The target was Glycosyltransferase family protein 64 C3 from Arabidopsis thaliana.

Target sequence: DPDPCDATNQREFQKLRSDQITVLINGYSEYRIPLLQTIVASYSSSSIVSSILVLWGNPSTPDQLLDQLYQNLTQYSPGSASISLIQQSSSSLNARFLPRSSVDTRAVLICDDDVEIDQRSLEFAFSVWKSNPDRLVGTFVRSHGFDLQGKEWIYTVHPDKYSIVLTKFMMMKQDYLFEYSCKGGVEMEEMRMIVDQMRNCEDILMNFVAADRLRAGPIMVGAERVRDWGDARNEEVEERVRDVGLSSRRVEHRKRRGNCIREFHRVMGKMPLMYSYGKVVNSVGEQGLCRKAGKLVFCDRD

Starting nanobody, numbered sequentially along the chain: QVQLQESGGGLVQPGGSLRLSCAASGFTFSDYWMSWVRQAPGEGREWVSDISGSGGYTYYADSVKGRFTIARDNVKNTLYLLMDSLKSDDTAVYYCARELYYDSGGEGYFDYWGQGTQVTVSS

This is the structural model for those sequences.
């Protein structure tokens, strides 16, 4: 619990490990613990993962359950990655981006507790990041846009461009933790307060930080196998999570995230988000996305 | 233990008004976004409105925007829904729900629900 913003604790980039990554996974829902354990075990089996920090944000979780969770995480995770369970001192979503002295890698992977990705695709994403270490690299993307009728910035999906990587899978330079949490003065402080009020949008704010610093958009990478357990459009999701009311909730979610974009624009006085146009994929044979059984899938996938 | 208790439902004529209340206990009410969700007979649940912990941000489903007002009293730990210009389509059981702390992909869940209060709009 030392001051995460004490600049003397920041290591030079060149002294950080270049061959591995640190994974930062948020956890909150006790119902997702079995899935979280599966996801941690998967990441731990990869040779490019140095350590995994599980950031537990639910203050109501009994200590006994957390002790059992930690034991399970270490017992069922067969790789050499070190595993830590950190009970957060606050439920703030900003806390997922706090600098931590235990992060000794150049890259960090920010991810949620409901997304699985195969090891080859994880390694590919890291290869793309190593070639582009200042950019955010991820598998799930969205866009900002300007609604001409409403004359306002919105959160949306465009078919052919993107500007926002989601924390479902976001690989980035570990320096961005310090940039987000410790720099930018009163403007960043106000924007972090907006995240707290919205209980949302920390990922969008990180995209603002990165775009403003770099003057470039993020990079989307393809994955061979990715499973998003939180997406109700996934046909394999249990029936109780397919509640019909969830679709109307997604509209509210998009409106709330659009409001975040408008508030961040107001505070900064500019729109630093920039579009990117393309997806980096591991196969020269990919033809793009096809619709199969109501889902978008890779056309050359069998 | 988290508890949510709705009240204020009833029978009302089209064009009429009702105020629903939801008493909350067992948690720090002002820390959480709260929602109203409704379920008409034979239908799935439909999200109606939500409000931030402080009350500073509110959102409405298009079907109720301009007619319904969500509010909260953090001293009394109570959530409200003021319903004006009621239509027969508003007939439903109305639930108070606490938002799970959730995120980036647009998938969100409610972790606690009340038992609901019936609103019936008929002439």
């Amino acid at each position: 619990d030392p001051d995460p913003c004490d600049a003397t604790n920041q290591r030079e980039f060149q002294k950080l490990r270049s061959d591995q990554i640190t994974v930062l996974i948020n956890g909150y829902s006790e119902y997702r613990i079995p899935l979280l354990q599966t996801i941690v075990a998967s990441y731990s089996s990869s040779s490019i993962v140095s350590s995994i920090l599980v950031l537990w944000g639910n203050p109501s979780t009994p200590d006994q359950l957390l002790d059992q969770l930690y034991q399970n995480l270490t017992q069922y995770s067969p790789g050499s990655a070190s595993i830590s369970l950190i009970q957060q001192s606050s439920s703030s979503l900003n806390a997922r981006f706090l600098p931590r002295s235990s992060v000794d890698t150049r890259a960090v992977l920010i991810c949620d507790d409901d997304v699985e990705i195969d090891q080859r695709s994880l390694e590919f994403a890291f290869s793309v990041w190593k070639s582009n270490p200042d950019r955010l690299v991820g598998t799930f993307v969205r866009s900002h846009g300007f609604d001409l009728q409403g004359k306002e910035w919105i959160y949306t999906v465009h078919p052919d461009k993107y500007s926002i990587v989601l924390t479902k899978f976001m690989m980035m330079k570990q320096d961005y933790l310090f940039e987000y949490s410790c720099k930018g003065g009163v403007e960043m402080e106000e924007m972090r307060m907006i995240v707290d009020q919205m209980r949302n949008c920390e990922d969008i704010l990180m995209n603002f930080v990165a775009a403003d610093r770099l003057r470039a958009g993020p990079i989307m990478v393809g994955a061979e196998r990715v499973r998003d357990w939180g997406d109700a459009r996934n046909e394999e999701v249990e029936e109780r999570v397919r509640d019909v009311g969830l679709s109307s909730r997604r509209v509210e979610h998009r409106k709330r995230r659009g409001n975040c974009i408008r508030e961040f624009h107001r505070v900064m006085g500019k729109m630093p988000l920039m579009y990117s146009y393309g997806k980096v994929v591991n196969s020269v044979g990919e033809q793009g996305l096809c619709r199969k059984a109501g889902k978008l899938v890779f056309c050359d996938r069998d | 233990q988290v508890q949510l208790q709705e009240s204020g439902g009833g029978l009302v004529q089209p064009g009429g008004s009702l105020r629903l209340s939801c008493a909350a206990s067992g948690f720090t009410f002002s820390d959480y976004w709260m929602s109203w969700v409704r379920q008409a007979p034979g239908e799935g649940r439909e999200w109606v409105s939500d409000i931030s912990g402080s009350g500073g941000y509110t959102y409405y489903a298009d079907s109720v925007k301009g007619r319904f007002t969500i509010a909260r009293d953090n001293v009394k730990n109570t959530l409200y829904l003021l319903m004006d210009s009621l239509k027969s389509d508003d007939t439903a059981v109305y639930y108070c729900a606490r938002e799970l702390y959730y995120d980036s992909g647009g998938e969100g869940y409610f972790d606690y629900w009340g038992q609901g209060t019936q609103v019936t709009v008929s002439s």

All structures and binding changes described here were computational predictions, not laboratory measurements.

G105T was predicted to be neutral for binding relative to the starting design, which served as the first parent sequence. The CDR3 glycine had only grazed target R142, L166, K168 and H253. Threonine packed against target K168, but this added contact brought no evident benefit, and the parent sequence was kept.

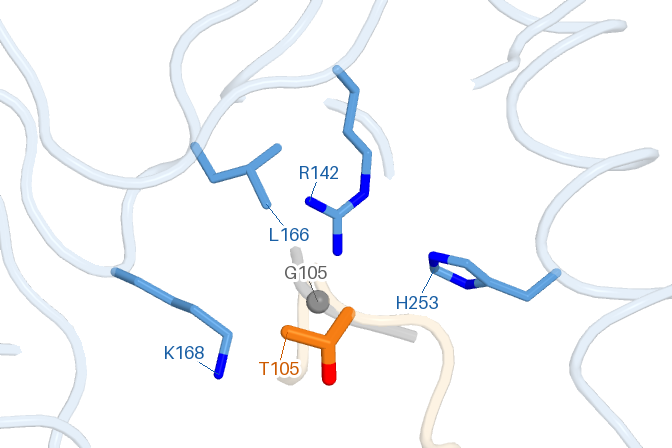
G105T near target R142, L166, K168 and H253, with the old side chain in gray, the new one in orange and target residues in blue. Here and below, any dashes link polar atoms that lie close in one sampled model; the description keeps to bonds found in a majority of the models.

F110E likely left complex formation unaffected. The CDR3 phenylalanine had rested against target R249, and glutamate formed a salt bridge with the same arginine as the pose shifted. Arginine can pair with either an aromatic ring or a carboxylate, so one interaction may have compensated for the other. The replacement was not retained.

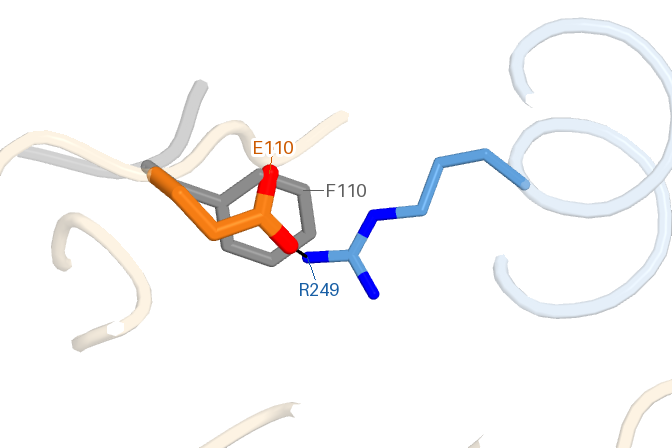
F110E beside target R249.

Incorporating Y101L/D103G/S104G was predicted to boost affinity, and this CDR3 mutant became the parent sequence. Leucine kept the packing against target Y28 and R199 but lost the contacts with S91. Binder G103 gave up a backbone hydrogen bond to target H253, while position 104 exchanged a hydrogen bond to target D112 for a backbone bond to E202. The contacts did not readily explain the gain, although glycine may have let the loop settle more comfortably.

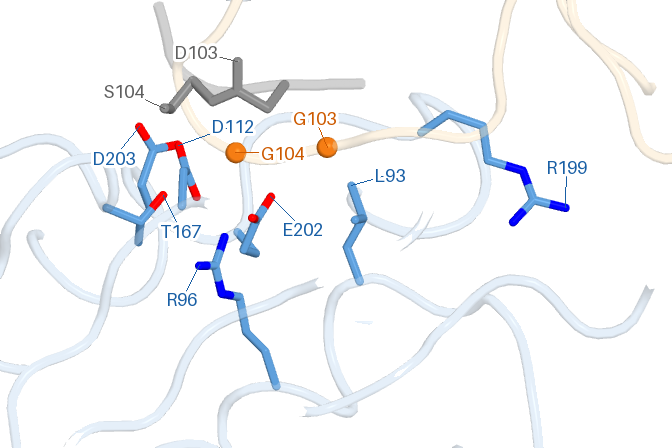
S104G and D103G among target L93, D112, R199 and E202.

L101Y/G104S/G106S was likely neutral for binding relative to the new parent sequence, which was kept. Tyrosine packed against target L93, R199 and N200 and hydrogen-bonded to R257. The backbone bond at binder position 104 moved from target E202 to D112, and binder S106 bonded through its backbone to target H253. These polar contacts may only have repaid the cost of displacing water.

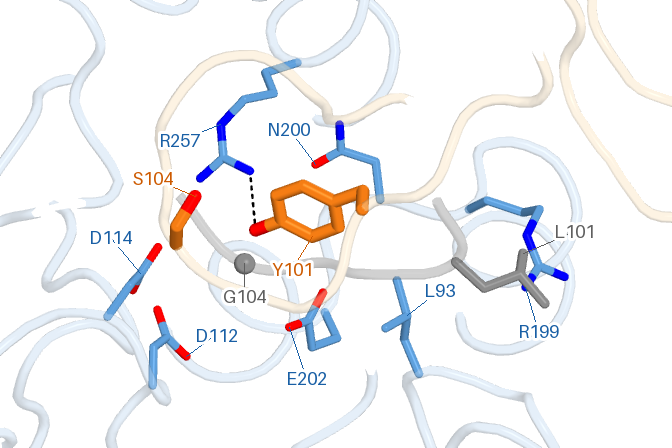
G104S and L101Y near target L93, D112, R199, E202 and R257, with the old binder laid onto the new pose.

G103D/G104S/G105S likely made no difference to complex formation and was set aside. Aspartate formed a salt bridge with target R32 where glycine had made little contact. Binder S104 bonded to target D112 in place of E202, and binder S105 remained loosely engaged. The loop appeared to accept several arrangements of small polar residues.

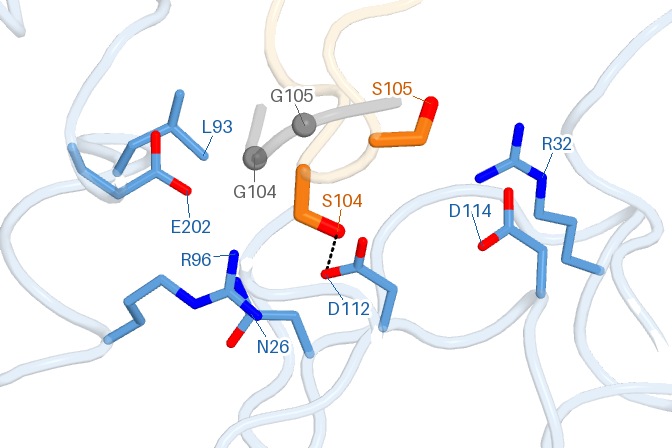
G104S and G105S near target R32, D112, D114 and E202.

Incorporating Y57K/G106S/Y109Q was expected to reduce affinity, so the parent sequence stood. In CDR2, lysine preserved the packing against target M198. In CDR3, serine bonded to target D114 and H253, while glutamine traded the tyrosine's contacts with target G230 and D243 for R32 and D114. The pose shifted, and binder D31 and L101 lost their interactions with target R199. Because G106S had been tolerated in another combination, losing one or both tyrosines was the more plausible cause.

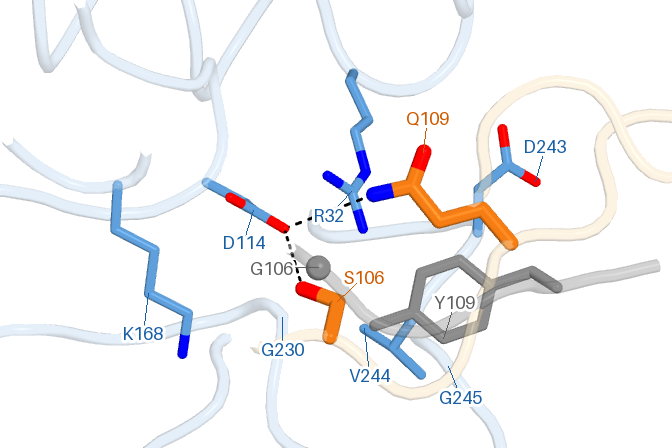
Y109Q and G106S with target R32, D114, G230 and D243.

L101Y/G104S/G105S was modelled as neutral for binding relative to the parent sequence and was not adopted. Tyrosine only brushed target R199, whereas leucine had packed against both Y28 and R199. Binder S104 hydrogen-bonded to target D112 and T167, and binder S105 lay against target K168, possibly offsetting that loss.

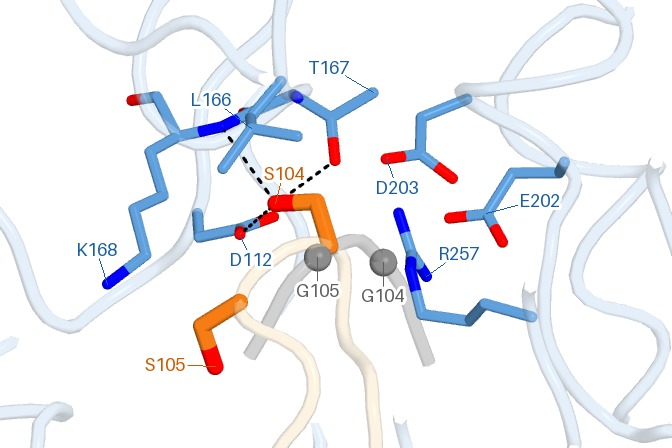
G104S and G105S beside target D112, T167, K168 and E202.

D31K/E99Y/G104H/G105K was predicted to strongly disfavor complex formation and was discarded. No reliable pose emerged, so the new contacts could not be read. In the parent sequence, D31 of CDR1 had made a backbone bond to target R199, and E99 of CDR3 had formed salt bridges with target R249 and R256. Removing acids and adding lysines near this arginine-rich surface, while enlarging two glycines, could have caused both repulsion and crowding.

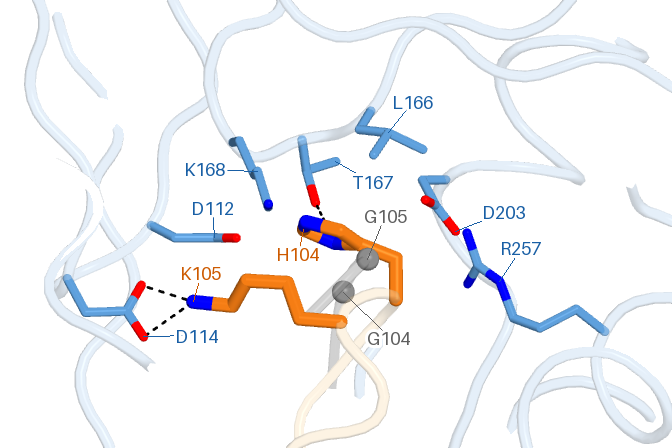
G104H and G105K with target D112, K168, D203 and R257.

Incorporating L101W/G105D/G106K/Y112H was predicted to boost affinity slightly, and all four replacements entered the parent sequence. Where glycine had made only glancing contact, binder D105 formed salt bridges with target R142 and R257 and hydrogen bonds to Y155 and H253. Binder K106 paired with target D112 and D114, although it also approached the like-charged R32. Tryptophan packed against target L93 and R199, and binder position 112 still had no stable partner. Charge matching was a plausible source of the gain, but no replacement was tested alone.

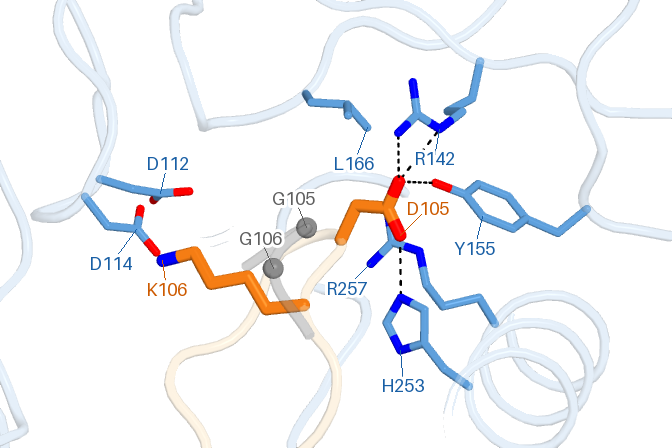
G105D and G106K among target D112, D114, R142, Y155, H253 and R257.

Y59F/L100P/W101Y was likely neutral for binding relative to this parent sequence and was not carried forward. In CDR2, phenylalanine lost the hydroxyl bond to target N259 but packed against K255, R256 and N259. Proline gave up the leucine's contacts with target Y28 and S29, while binder Y101 hydrogen-bonded to target R199. Framework D62 gained a salt bridge with target K255, so gains and losses may have balanced.

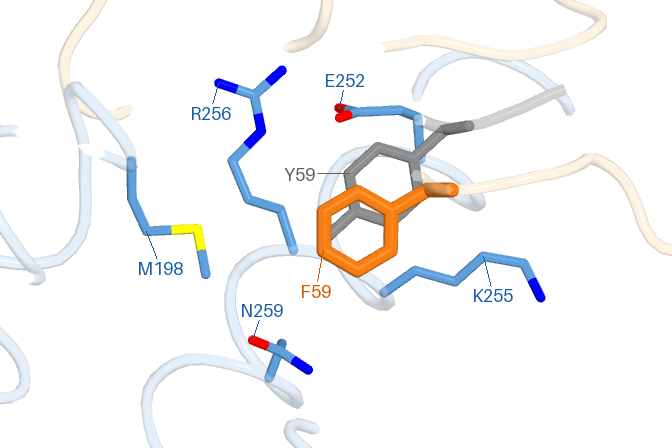
Y59F beside target E252, K255, R256 and N259.

Y59R/Y109W likely disfavored complex formation by a large margin and was rejected. Arginine still contacted target E252, but it lost the bond to N259 and brought a positive charge close to target R249 and R256. Tryptophan packed against target S29 and R240 instead of V241. Repulsion at binder position 59 was a reasonable explanation, although this mutant alone could not separate the two replacements.

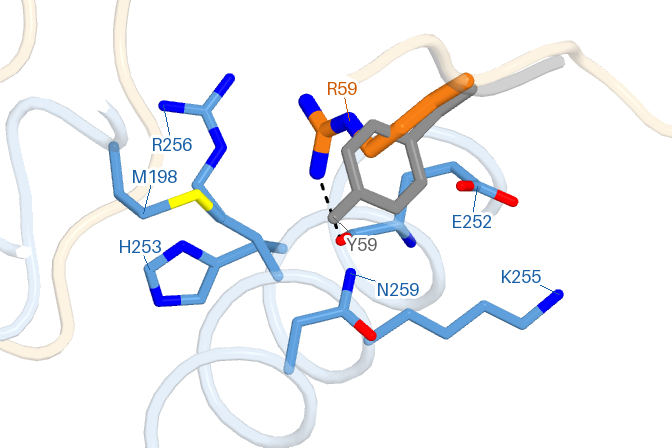
Y59R with target E252, K255, R256 and N259.

Incorporating Y59F/E99D/W101Y was not expected to alter affinity, and the parent sequence was unchanged. The shorter acid at binder position 99 kept the salt bridge with target R256, though it lay near the like-charged E252. Phenylalanine packed against target M198, K255, R256 and N259, while binder Y101 turned from target L93 and R199 toward E252 and R256. Either acid thus seemed able to serve at position 99.

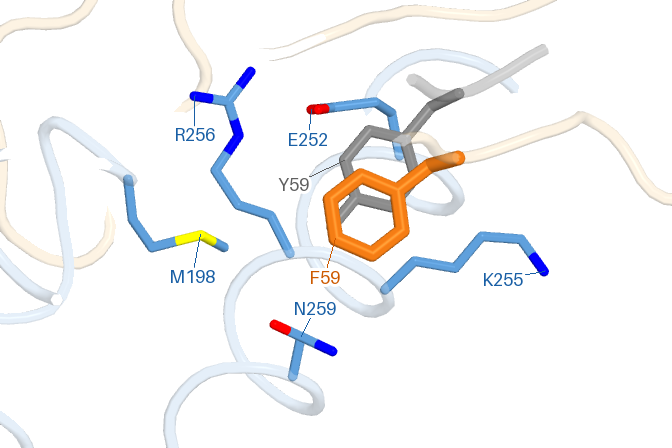
Y59F near target M198, K255, R256 and N259.

W101Y/Y109W was predicted to be neutral for binding relative to the parent sequence and was not kept. Tyrosine reproduced the packing against target L93 and R199, whereas binder W109 left target V241 and only skimmed D243 and R249. The tolerance of Y109W here pointed to Y59R as the main liability in the earlier pairing.

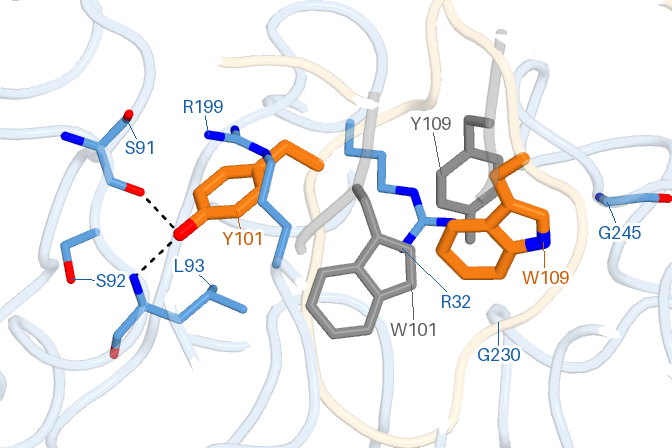
W101Y and Y109W with target R32, L93, R199 and G245.

Y59F/W101L likely favored complex formation, and the mutant became the parent sequence. Phenylalanine again lay against target M198, K255, R256 and N259, while leucine packed against target R256 instead of L93 and R199. Binder Y57 also gained packing and a hydrogen bond with target E263. Y59F had given no gain in two mutants carrying Y101, so the benefit may have depended on leucine or on the combination.

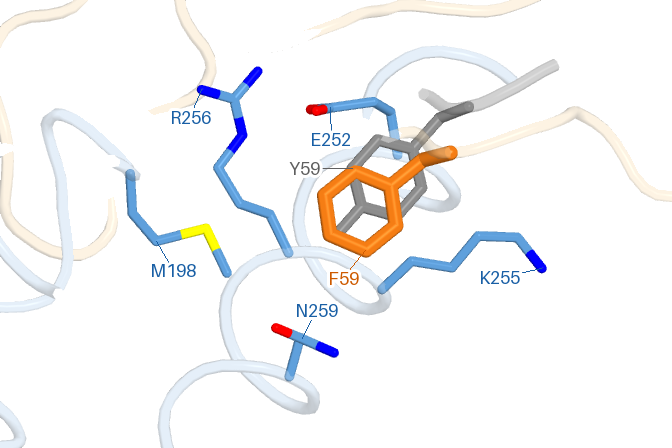
Y59F among target M198, E252, K255, R256 and N259.

Incorporating L101F was predicted to raise affinity slightly, and it was added to the parent sequence. Phenylalanine kept the contact with target R256 and also reached R199. A flat ring can lie along arginine side chains, which may explain its small advantage over leucine in this background.

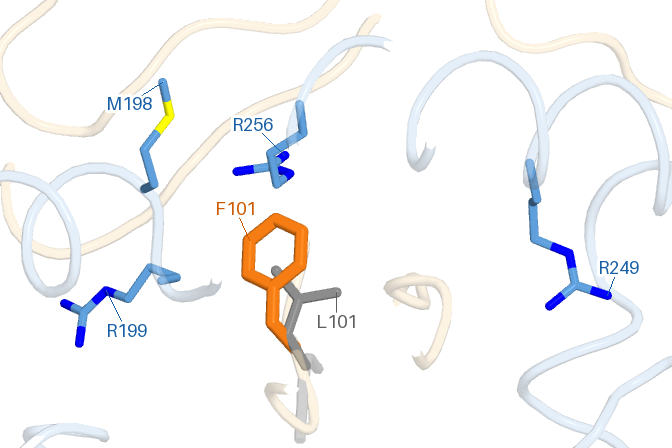
L101F beside target M198, R199, R249 and R256.

G103Q was likely detrimental to binding relative to the parent sequence and was dropped. Like glycine, glutamine made only marginal contact near target R199 and N200. However, binder F101 lost its packing against target R256, and binder D31 lost its backbone bond to target R199. Despite new contacts elsewhere, the added side chain seemed to disturb the fit without finding a firm partner of its own.

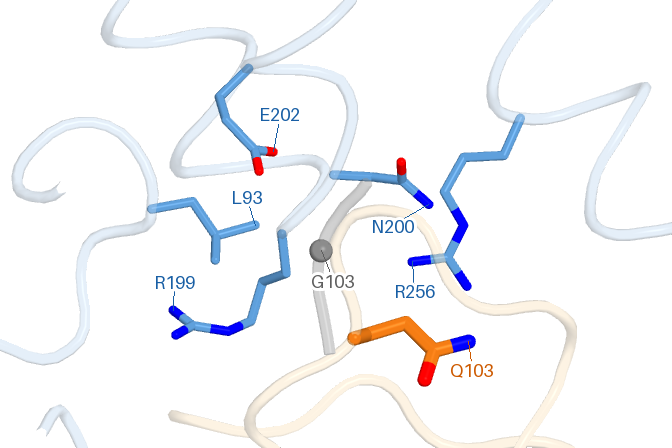
G103Q near target L93, R199, N200, E202 and R256.

Y102W likely disfavored complex formation and was not retained. The CDR3 tyrosine had packed against target R32 and hydrogen-bonded to E238. Tryptophan instead lay against target G27, Y28 and S29 and bonded to D113. Meanwhile, binder E107 lost its salt bridge with target R250, and binder G104 lost its backbone bond to target N200. The larger ring apparently gained its contacts at the expense of the rest of the loop.

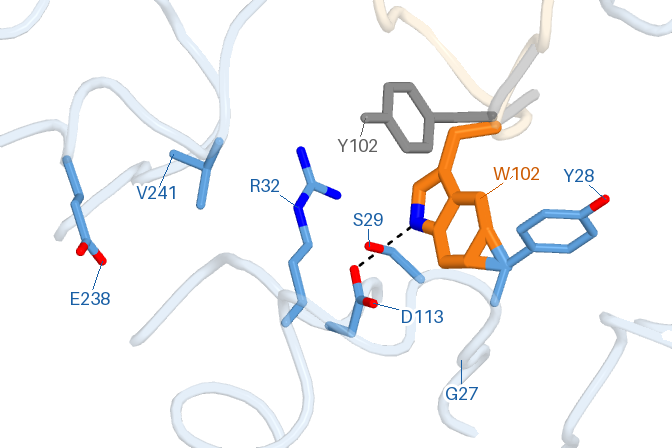
Y102W with target G27, Y28, S29, R32, D113 and E238.

The best design was the parent sequence established by L101F. It carried Y59F/Y101F/D103G/S104G/G105D/G106K/Y112H relative to the starting nanobody, had a confidently modelled interface and was predicted to bind far better.

Final sequence: QVQLQESGGGLVQPGGSLRLSCAASGFTFSDYWMSWVRQAPGEGREWVSDISGSGGYTFYADSVKGRFTIARDNVKNTLYLLMDSLKSDDTAVYYCARELFYGGDKEGYFDHWGQGTQVTVSS

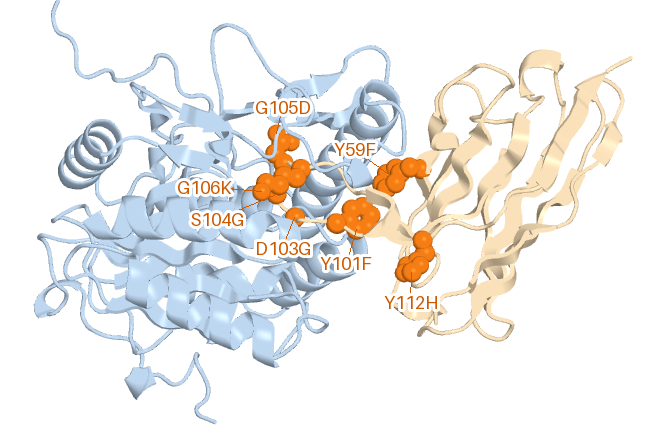
The whole final complex, with the target in pale blue, the binder in pale orange and side chains that differ from the start as orange spheres.

Overall, the predictions favored a binder that laid aromatic side chains over target M198, R199, K255 and R256. Binder W33, Y57, F59 and F101 supplied this surface, with D50 and E99 pairing with target R256 and framework R45, W47, D62 and W113 extending the interface. Binder position 101 accepted several large hydrophobic residues, with phenylalanine slightly ahead of leucine, and position 59 did not need a hydroxyl group.

Within CDR3, the favored arrangement was tyrosine at 102 and glycines at 103 and 104, followed by charges matched to their surroundings. These were an acid at 105 for target R142 and R257, a base at 106 for target D112 and D114, and an acid at 107 for target R250. Several of these preferences rested on grouped replacements or on contacts alone. The predictions argued against arginine at binder position 59, tryptophan at 102 and glutamine at 103, against replacing both Y57 and Y109 with polar residues, and against removing acids while adding bulk and positive charge opposite the target's arginines.